The binder covered a patch of helices and adjoining loops on a carrier domain-containing protein from Pseudomonadota, where exposed nonpolar side chains lay among serines, an asparagine and an arginine. All structures and binding effects described here were computed, not measured.

Target sequence: MKTETMLIQILESVIGVKKVTGDTRFLDIGGNSLNLVEVLKQIKAKTGVAPSPRLFFDKTRSTVAALSAEIDTLREMSSAAAPVAG

Starting minibinder, 94 residues: MSDREKALQKVIDRVYERLEKENPDSPGSLEVKGIPVLQRLPPKDDGVLRYRYSFAVDDKKRGAFYLAMVTFRKISPSEPRILRIEIELLEENQ

Folding the sequences together gives this model.
Amino acid sequence: MKTETMLIQILESVIGVKKVTGDTRFLDIGGNSLNLVEVLKQIKAKTGVAPSPRLFFDKTRSTVAALSAEIDTLREMSSAAAPVAG
Amino acid sequence: MSDREKALQKVIDRVYERLEKENPDSPGSLEVKGIPVLQRLPPKDDGVLRYRYSFAVDDKKRGAFYLAMVTFRKISPSEPRILRIEIELLEENQ
Repeated sequence: MKTETMLIQILESVIGVKKVTGDTRFLDIGGNSLNLVEVLKQIKAKTGVAPSPRLFFDKTRSTVAALSAEIDTLREMSSAAAPVAG
Repeated sequence: MSDREKALQKVIDRVYERLEKENPDSPGSLEVKGIPVLQRLPPKDDGVLRYRYSFAVDDKKRGAFYLAMVTFRKISPSEPRILRIEIELLEENQ
């Protein structure tokens, strides 16, 4: 599954919205400090990594596309640095 | 300032006070991020109305990022009685 598709599913589920796209910003769809915690938990559970929570409040770096790219970067770094135990 | 804004500022000040006490190098570096969320909590059997402000706090100097949740009652529209302060460290980068 593409990271962007996974993130869209998480955001739609946790925030309770539809029509999330790559250009969608976290705060614009009802993202906040409360639901961020659950979003990060689900990202970590599915990918083994979590992007900085600070990014979710940034106007340019909080789009689904930008967050997905960051998740991909973190996954690549984690995979290259050490074998994944689980 | 409106009564709600005054109450919110008192809640924020208490969170800053705790963080600054715990991190002596933090004074002046803390910033609330996003719009604080105000929730009315489900009533308990005692009938007392409880509220919670939730907000992110960024400490750029220490690279720390927090979630603060403050549970309170209203003494008056501008005066919260704080019942509980919960601060969770979400990220710490040097």

At the start, the binder's Val37, Gln39 and Ser54 gathered around target Leu34, while its Asp58, Phe65 and Glu91 engaged target Arg54. Below, residues belong to the binder unless labelled as the target's, and the reference is the best design at that stage.

## Trial 1: Ser54, Ala64, Glu91

With glutamate in place of Ser54, leucine in place of Ala64 and serine in place of Glu91, predicted affinity fell. On strand 5, Ser91 still touched target Pro53 but lacked glutamate's hydrogen bond to target Ser52 and salt bridge to target Arg54. Position 64 also lost its backbone hydrogen bond to that arginine, so weakened polar anchoring was a plausible cause.

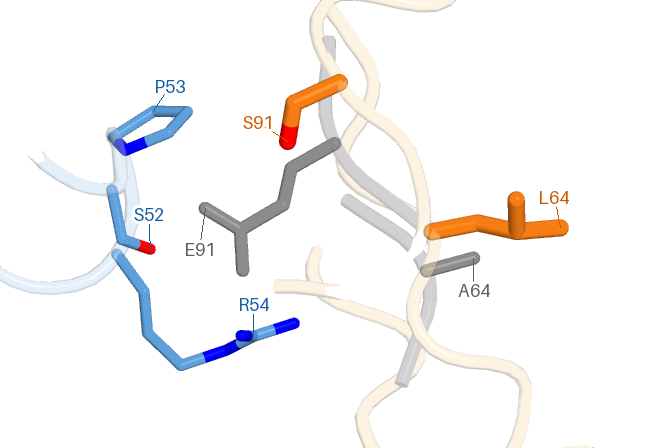
Serine in place of Glu91 and leucine in place of Ala64 near target Ser52, Pro53 and Arg54, with old side chains gray, new ones orange and target residues blue. Dashes in these pictures mark polar contacts in a single prediction; the discussion ignores those that don't recur across predictions.

## Trial 2: Lys33, Gln39, Ala56

Leucine in place of Lys33, with glutamates in place of Gln39 and Ala56, was predicted to be damaging. The original residues had rested against target Phe57 and Leu34, nonpolar neighbours that may accommodate carboxylates poorly. No reliable bound arrangement emerged to check this.

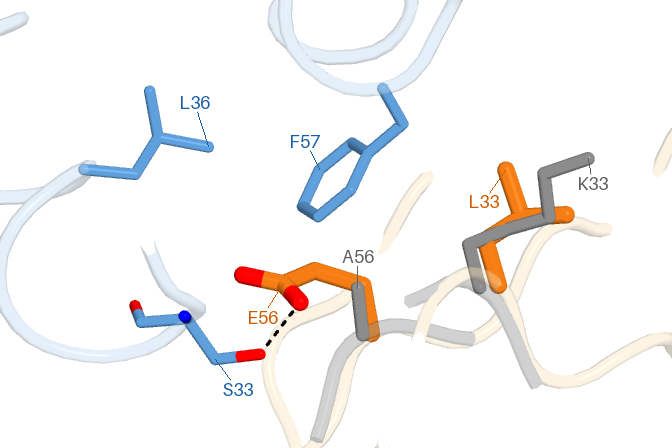
Glutamate in place of Ala56 and leucine in place of Lys33, with target Ser33, Leu36 and Phe57.

## Trial 3: Ser54, Asp58

A variant with glycine in place of Ser54 and glutamate in place of Asp58, both on strand 3, was predicted to bind more weakly. Its placement was uncertain. Glycine removed a side chain beside target Leu34 and may have loosened the strand, while the longer acid may have disturbed the salt bridge to target Arg54.

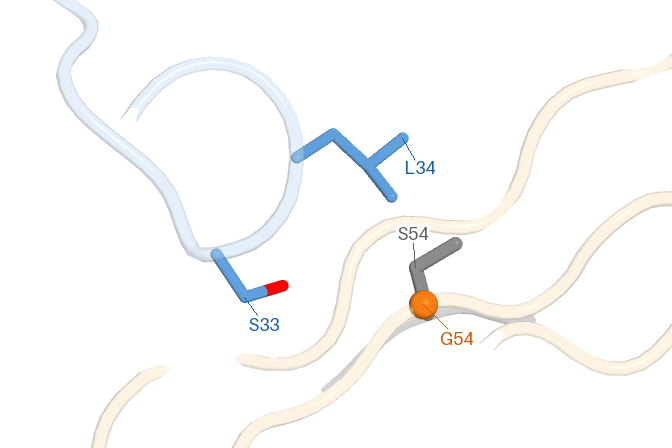
Glycine in place of Ser54, beside target Ser33 and Leu34.

## Trial 4: Gln39, Gly63, Leu90

Arginine in place of Gln39, isoleucine in place of Gly63 and valine in place of Leu90 lowered predicted affinity sharply. The complex could not be modelled with confidence. Isoleucine may have strained the backbone where glycine had grazed target Arg54, and valine may have fallen short of target Pro53.

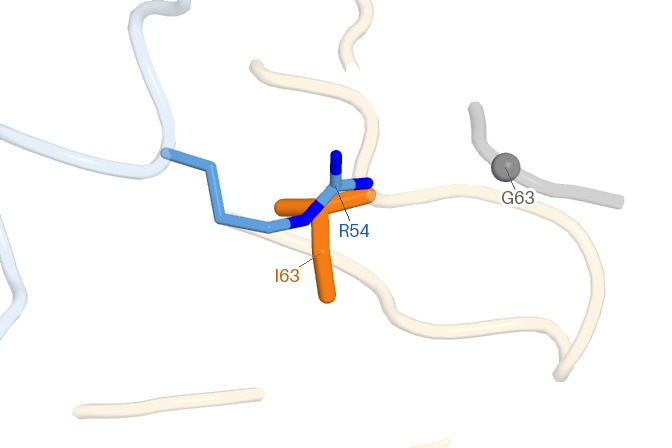
Isoleucine in place of Gly63 near target Arg54, overlaid on the earlier design's pose.

## Trial 5: Ala56, Asp59

Tryptophan in place of Ala56 and glycine in place of Asp59 weakened predicted binding. Alanine's methyl group had already reached target Phe57 from strand 3, suggesting little room for an indole ring, although the new contacts remained unresolved.

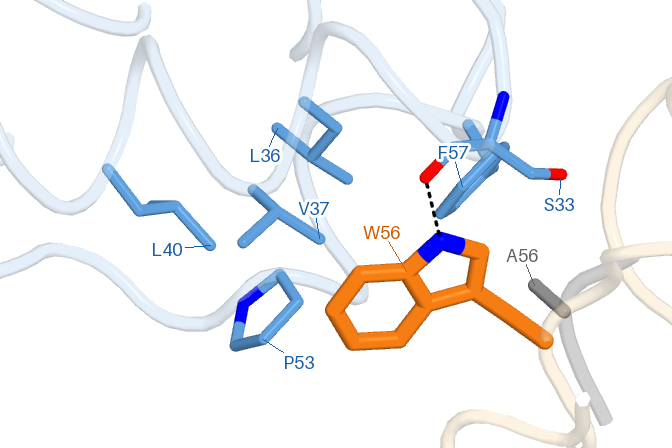
Tryptophan in place of Ala56, among target residues including Val37, Pro53 and Phe57.

## Trial 6: Lys33, Leu67, Glu91

Three aromatic swaps, tyrosine in place of Lys33, phenylalanine in place of Leu67 and tryptophan in place of Glu91, were together predicted to be damaging. No dependable geometry resulted, but tryptophan lacked the charge that had paired Glu91 with target Arg54.

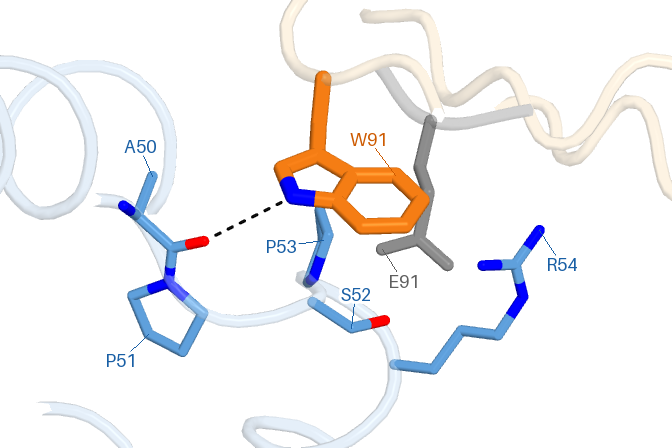
Tryptophan in place of Glu91, beside the target stretch from Ala50 to Arg54.

## Trial 7: Phe65, Leu90, Glu91

With glutamate in place of Phe65, valine in place of Leu90 and aspartate in place of Glu91, predicted affinity fell steeply. From strand 4, the Phe65 ring had covered target Pro53, Arg54 and Phe57. Replacing it with a charge while shortening two neighbours probably stripped away packing, though the variant's position was unclear.

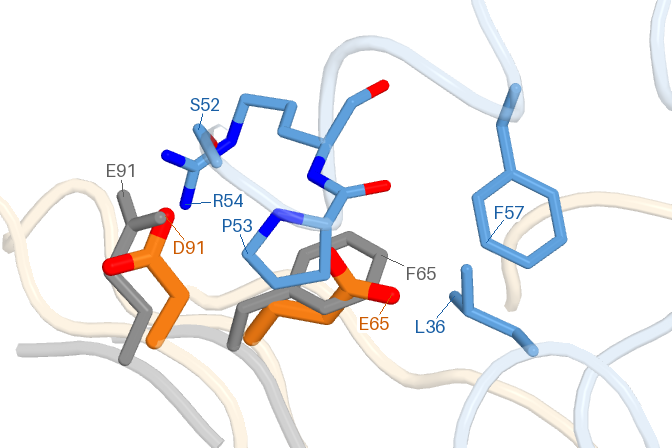
Glutamate in place of Phe65 and aspartate in place of Glu91, superimposed on the earlier pose near target Pro53, Arg54 and Phe57.

## Trial 8: Gln39, Gly63, Glu91

A design with isoleucine in place of Gln39 and tyrosines in place of Gly63 and Glu91 was predicted to bind much more weakly. It found no convincing fit. Target Arg54 would have lost an acidic partner and might have been crowded by the rings.

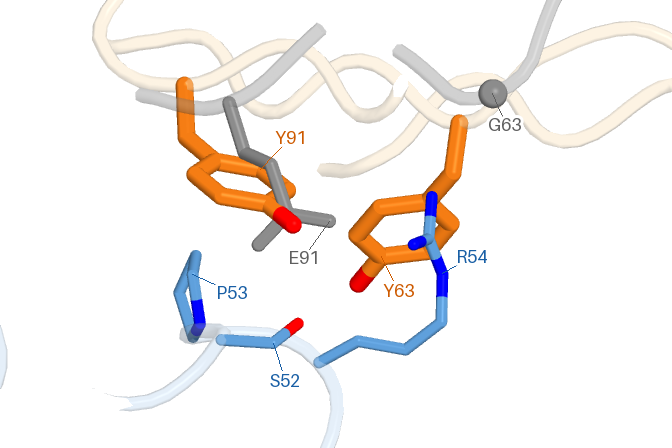
Tyrosines in place of Glu91 and Gly63, laid onto the earlier pose beside target Ser52, Pro53 and Arg54.

## Trial 9: Ser54, Ala64

Valine in place of Ser54 and proline in place of Ala64 were predicted to be advantageous, and this variant replaced the starting design as the reference. Val54 stayed against target Leu34 and gained a backbone hydrogen bond to target Ser33, while Pro64 kept the backbone bond to target Arg54. Valine suits both a strand and a leucine neighbour, and proline restricts backbone motion, so either could have helped.

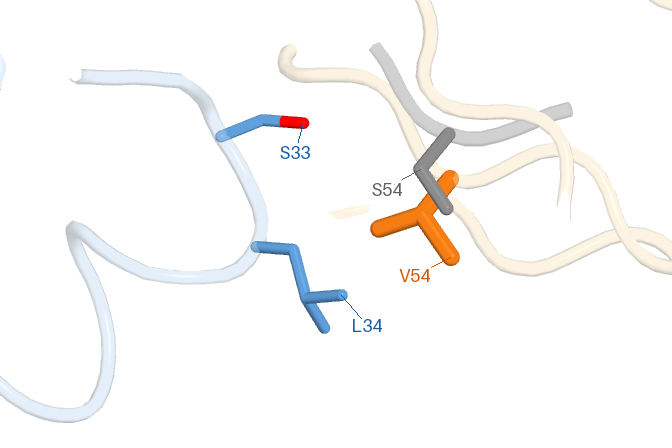
Valine in place of Ser54, beside target Ser33 and Leu34.

## Trial 10: Val37, Gln39, Val54

Alanines in place of Val37 and Val54, with glutamate in place of Gln39, caused a large fall in predicted affinity. These positions on strands 2 and 3 all still touched target Leu34, but position 54 lost its bond to target Ser33. The smaller side chains presumably buried the leucine less completely.

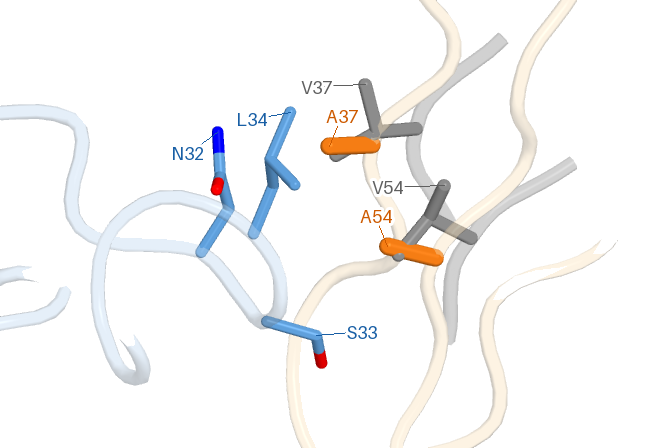
Alanines in place of Val37 and Val54, with target Asn32, Ser33 and Leu34.

## Trial 11: Leu67, Leu90, Gln94

Histidine in place of Leu67, lysine in place of Leu90 and glutamate in place of Gln94 were predicted to be severely damaging. The leucines had lain against target Ser33 and Pro53 respectively, whereas terminal Gln94 had no lasting contact. Burying polar groups there may have been costly, but no trustworthy complex was obtained.

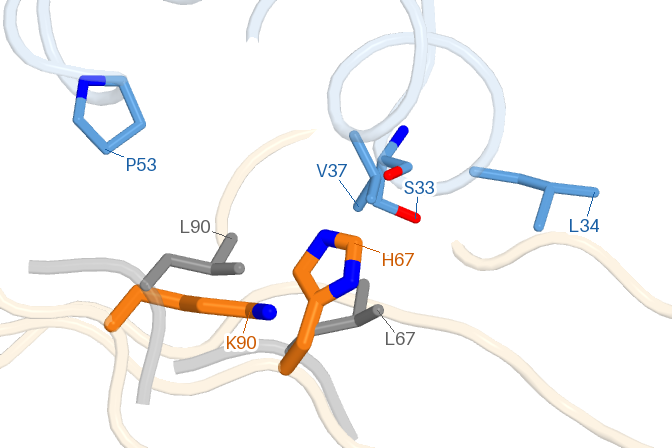
Histidine in place of Leu67 and lysine in place of Leu90, overlaid on the earlier pose near target Ser33, Val37 and Pro53.

## Trial 12: Lys33, Ala56

With leucine in place of Lys33 and glycine in place of Ala56, the design was predicted to bind more weakly. Leu33 preserved its loop's contact with target Phe57, but Gly56 no longer touched that ring. A backbone hydrogen bond to target Ser33 appeared at Gly56 as the one at Val54 vanished, apparently leaving the lost packing uncompensated.

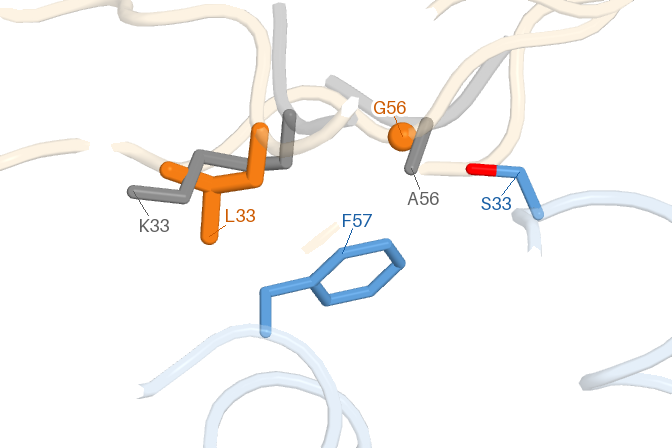
Leucine in place of Lys33 and glycine in place of Ala56, with target Ser33 and Phe57.

## Trial 13: Lys33, Tyr53, Ala56

When phenylalanine in place of Tyr53 joined leucine in place of Lys33 and glycine in place of Ala56, predicted affinity rose, and all three swaps entered the reference. Leu33 now leaned on target Arg54. Nearby Ile35 gained packing against target Leu27 and Asn32 and a backbone-to-backbone hydrogen bond with target Ser33, although Val54 lost its bond to that serine and Phe65 left target Phe57.

Only Phe53 distinguished this variant from the previous one, yet neither ring at this strand 3 position made steady contact with the target. Removing the hydroxyl therefore seemed to act indirectly, perhaps by letting the loop settle differently.

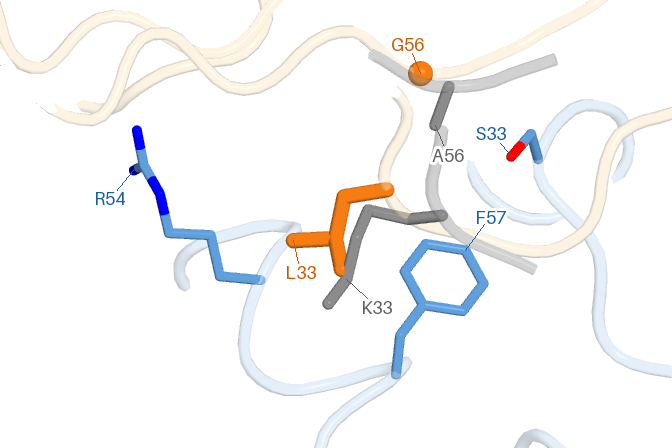
Leucine in place of Lys33 and glycine in place of Ala56, with target Ser33, Arg54 and Phe57.

## Trial 14: Phe55, Glu88, Glu91

Lysine in place of Phe55, asparagine in place of Glu88 and serine in place of Glu91 greatly weakened predicted binding. The first two positions had only brushed the target, and the new arrangement was doubtful. Losing the salt bridge from Glu91 to target Arg54 may have mattered, as may destabilizing the fold by removing Phe55.

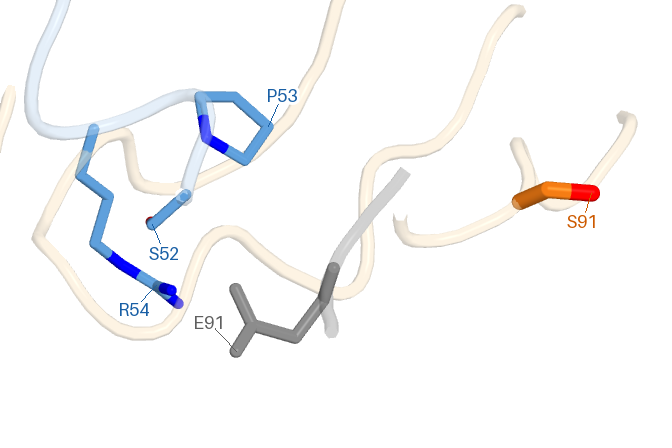
Serine in place of Glu91, set onto the earlier pose beside target Ser52, Pro53 and Arg54.

## Trial 15: Gln39, Gly63, Leu67

With valine in place of Gln39, aspartate in place of Gly63 and phenylalanine in place of Leu67, predicted affinity fell far below the reference. On strand 4, Gly63 had made a backbone hydrogen bond to target Arg54, and Leu67 had fitted against target Ser33 and Val37. Backbone strain or crowding was conceivable, but the modelled complex was too uncertain to tell.

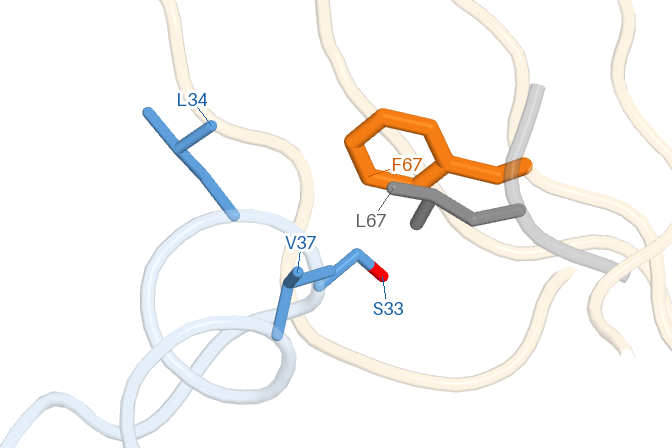
Phenylalanine in place of Leu67, with target Ser33, Leu34 and Val37.

## Trial 16: Tyr16, Ser29, Asp59

A variant with phenylalanine in place of Tyr16, glycine in place of Ser29 and leucine in place of Asp59 was predicted to bind more tightly and became the reference. On strand 3, Leu59 formed a backbone hydrogen bond to target Arg54, which aspartate had scarcely reached. Position 16 in the first helix and position 29 in a loop made no steady target contact, but could have contributed through the fold.

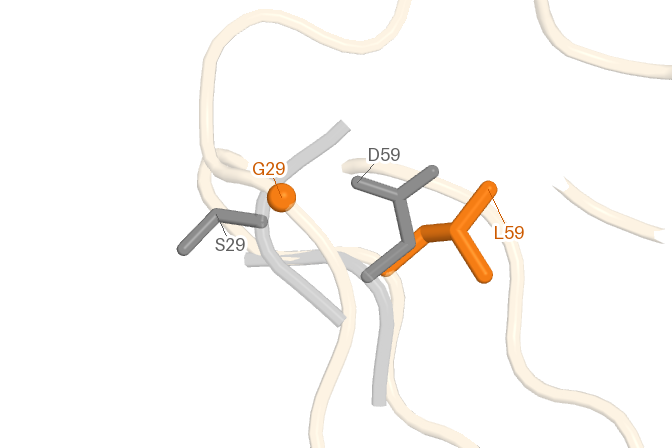
Leucine in place of Asp59 and glycine in place of Ser29, with no target residue close enough to be drawn.

## Trial 17: Val54, Glu91

Alanines in place of Val54 and Glu91 were predicted to be highly damaging. Valine had covered target Leu34, and glutamate had engaged target Ser52, Pro53 and Arg54. Trimming both probably weakened two separate anchors, and no well-defined binding mode remained.

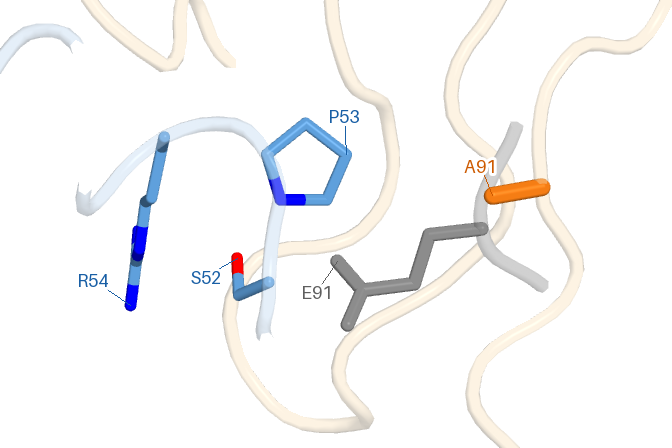
Alanine in place of Glu91, beside target Ser52, Pro53 and Arg54.

## Trial 18: Val54, Pro64, Leu67

Phenylalanines in place of Val54 and Leu67, with leucine in place of Pro64, brought a steep fall in predicted affinity. The new contacts could not be established. The rings may have overfilled the space around target Ser33, Leu34 and Val37, while leucine removed proline's constraint beside target Arg54.

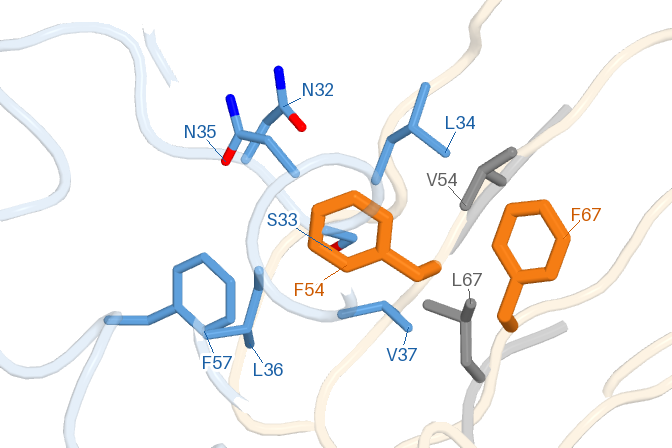
Phenylalanines in place of Val54 and Leu67, overlaid on the earlier pose near target Ser33, Leu34 and Val37.

## The resulting design

The best design came from trial 16 and was predicted to bind much more tightly than the start. It carried Val54 and Pro64 from trial 9, Leu33, Phe53 and Gly56 from trial 13, and its own Phe16, Gly29 and Leu59.

Final sequence: MSDREKALQKVIDRVFERLEKENPDSPGGLEVLGIPVLQRLPPKDDGVLRYRFVFGVDLKKRGPFYLAMVTFRKISPSEPRILRIEIELLEENQ

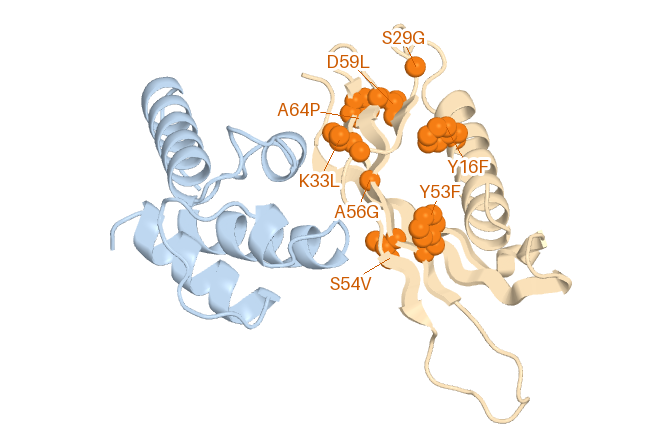
The whole final complex, with the target pale blue, the binder pale orange and side chains that differ from the start as orange spheres.

The predictions favored a binder that surrounded target Arg54, with acids at positions 58 and 91, backbone hydrogen bonds from 59, 63 and 64, and nonpolar packing from Leu33 and Phe65. Elsewhere they favored medium-sized aliphatic side chains: Val37 and Val54 against target Leu34, Leu67 against target Ser33 and Val37, Leu90 against target Val37 and Pro53, and Ile35 against target Leu27 and Phe57, with its backbone paired to target Ser33.

They disfavored designs that replaced Glu91 or Gly63, shrank the valines, put charges at 65 or 90, or added rings at 54, 56 or 67. Because those swaps came in groups, their individual costs remained uncertain. The predicted value of Leu33 and Gly56 depended on Phe53, so the residues behind the interface deserved attention too.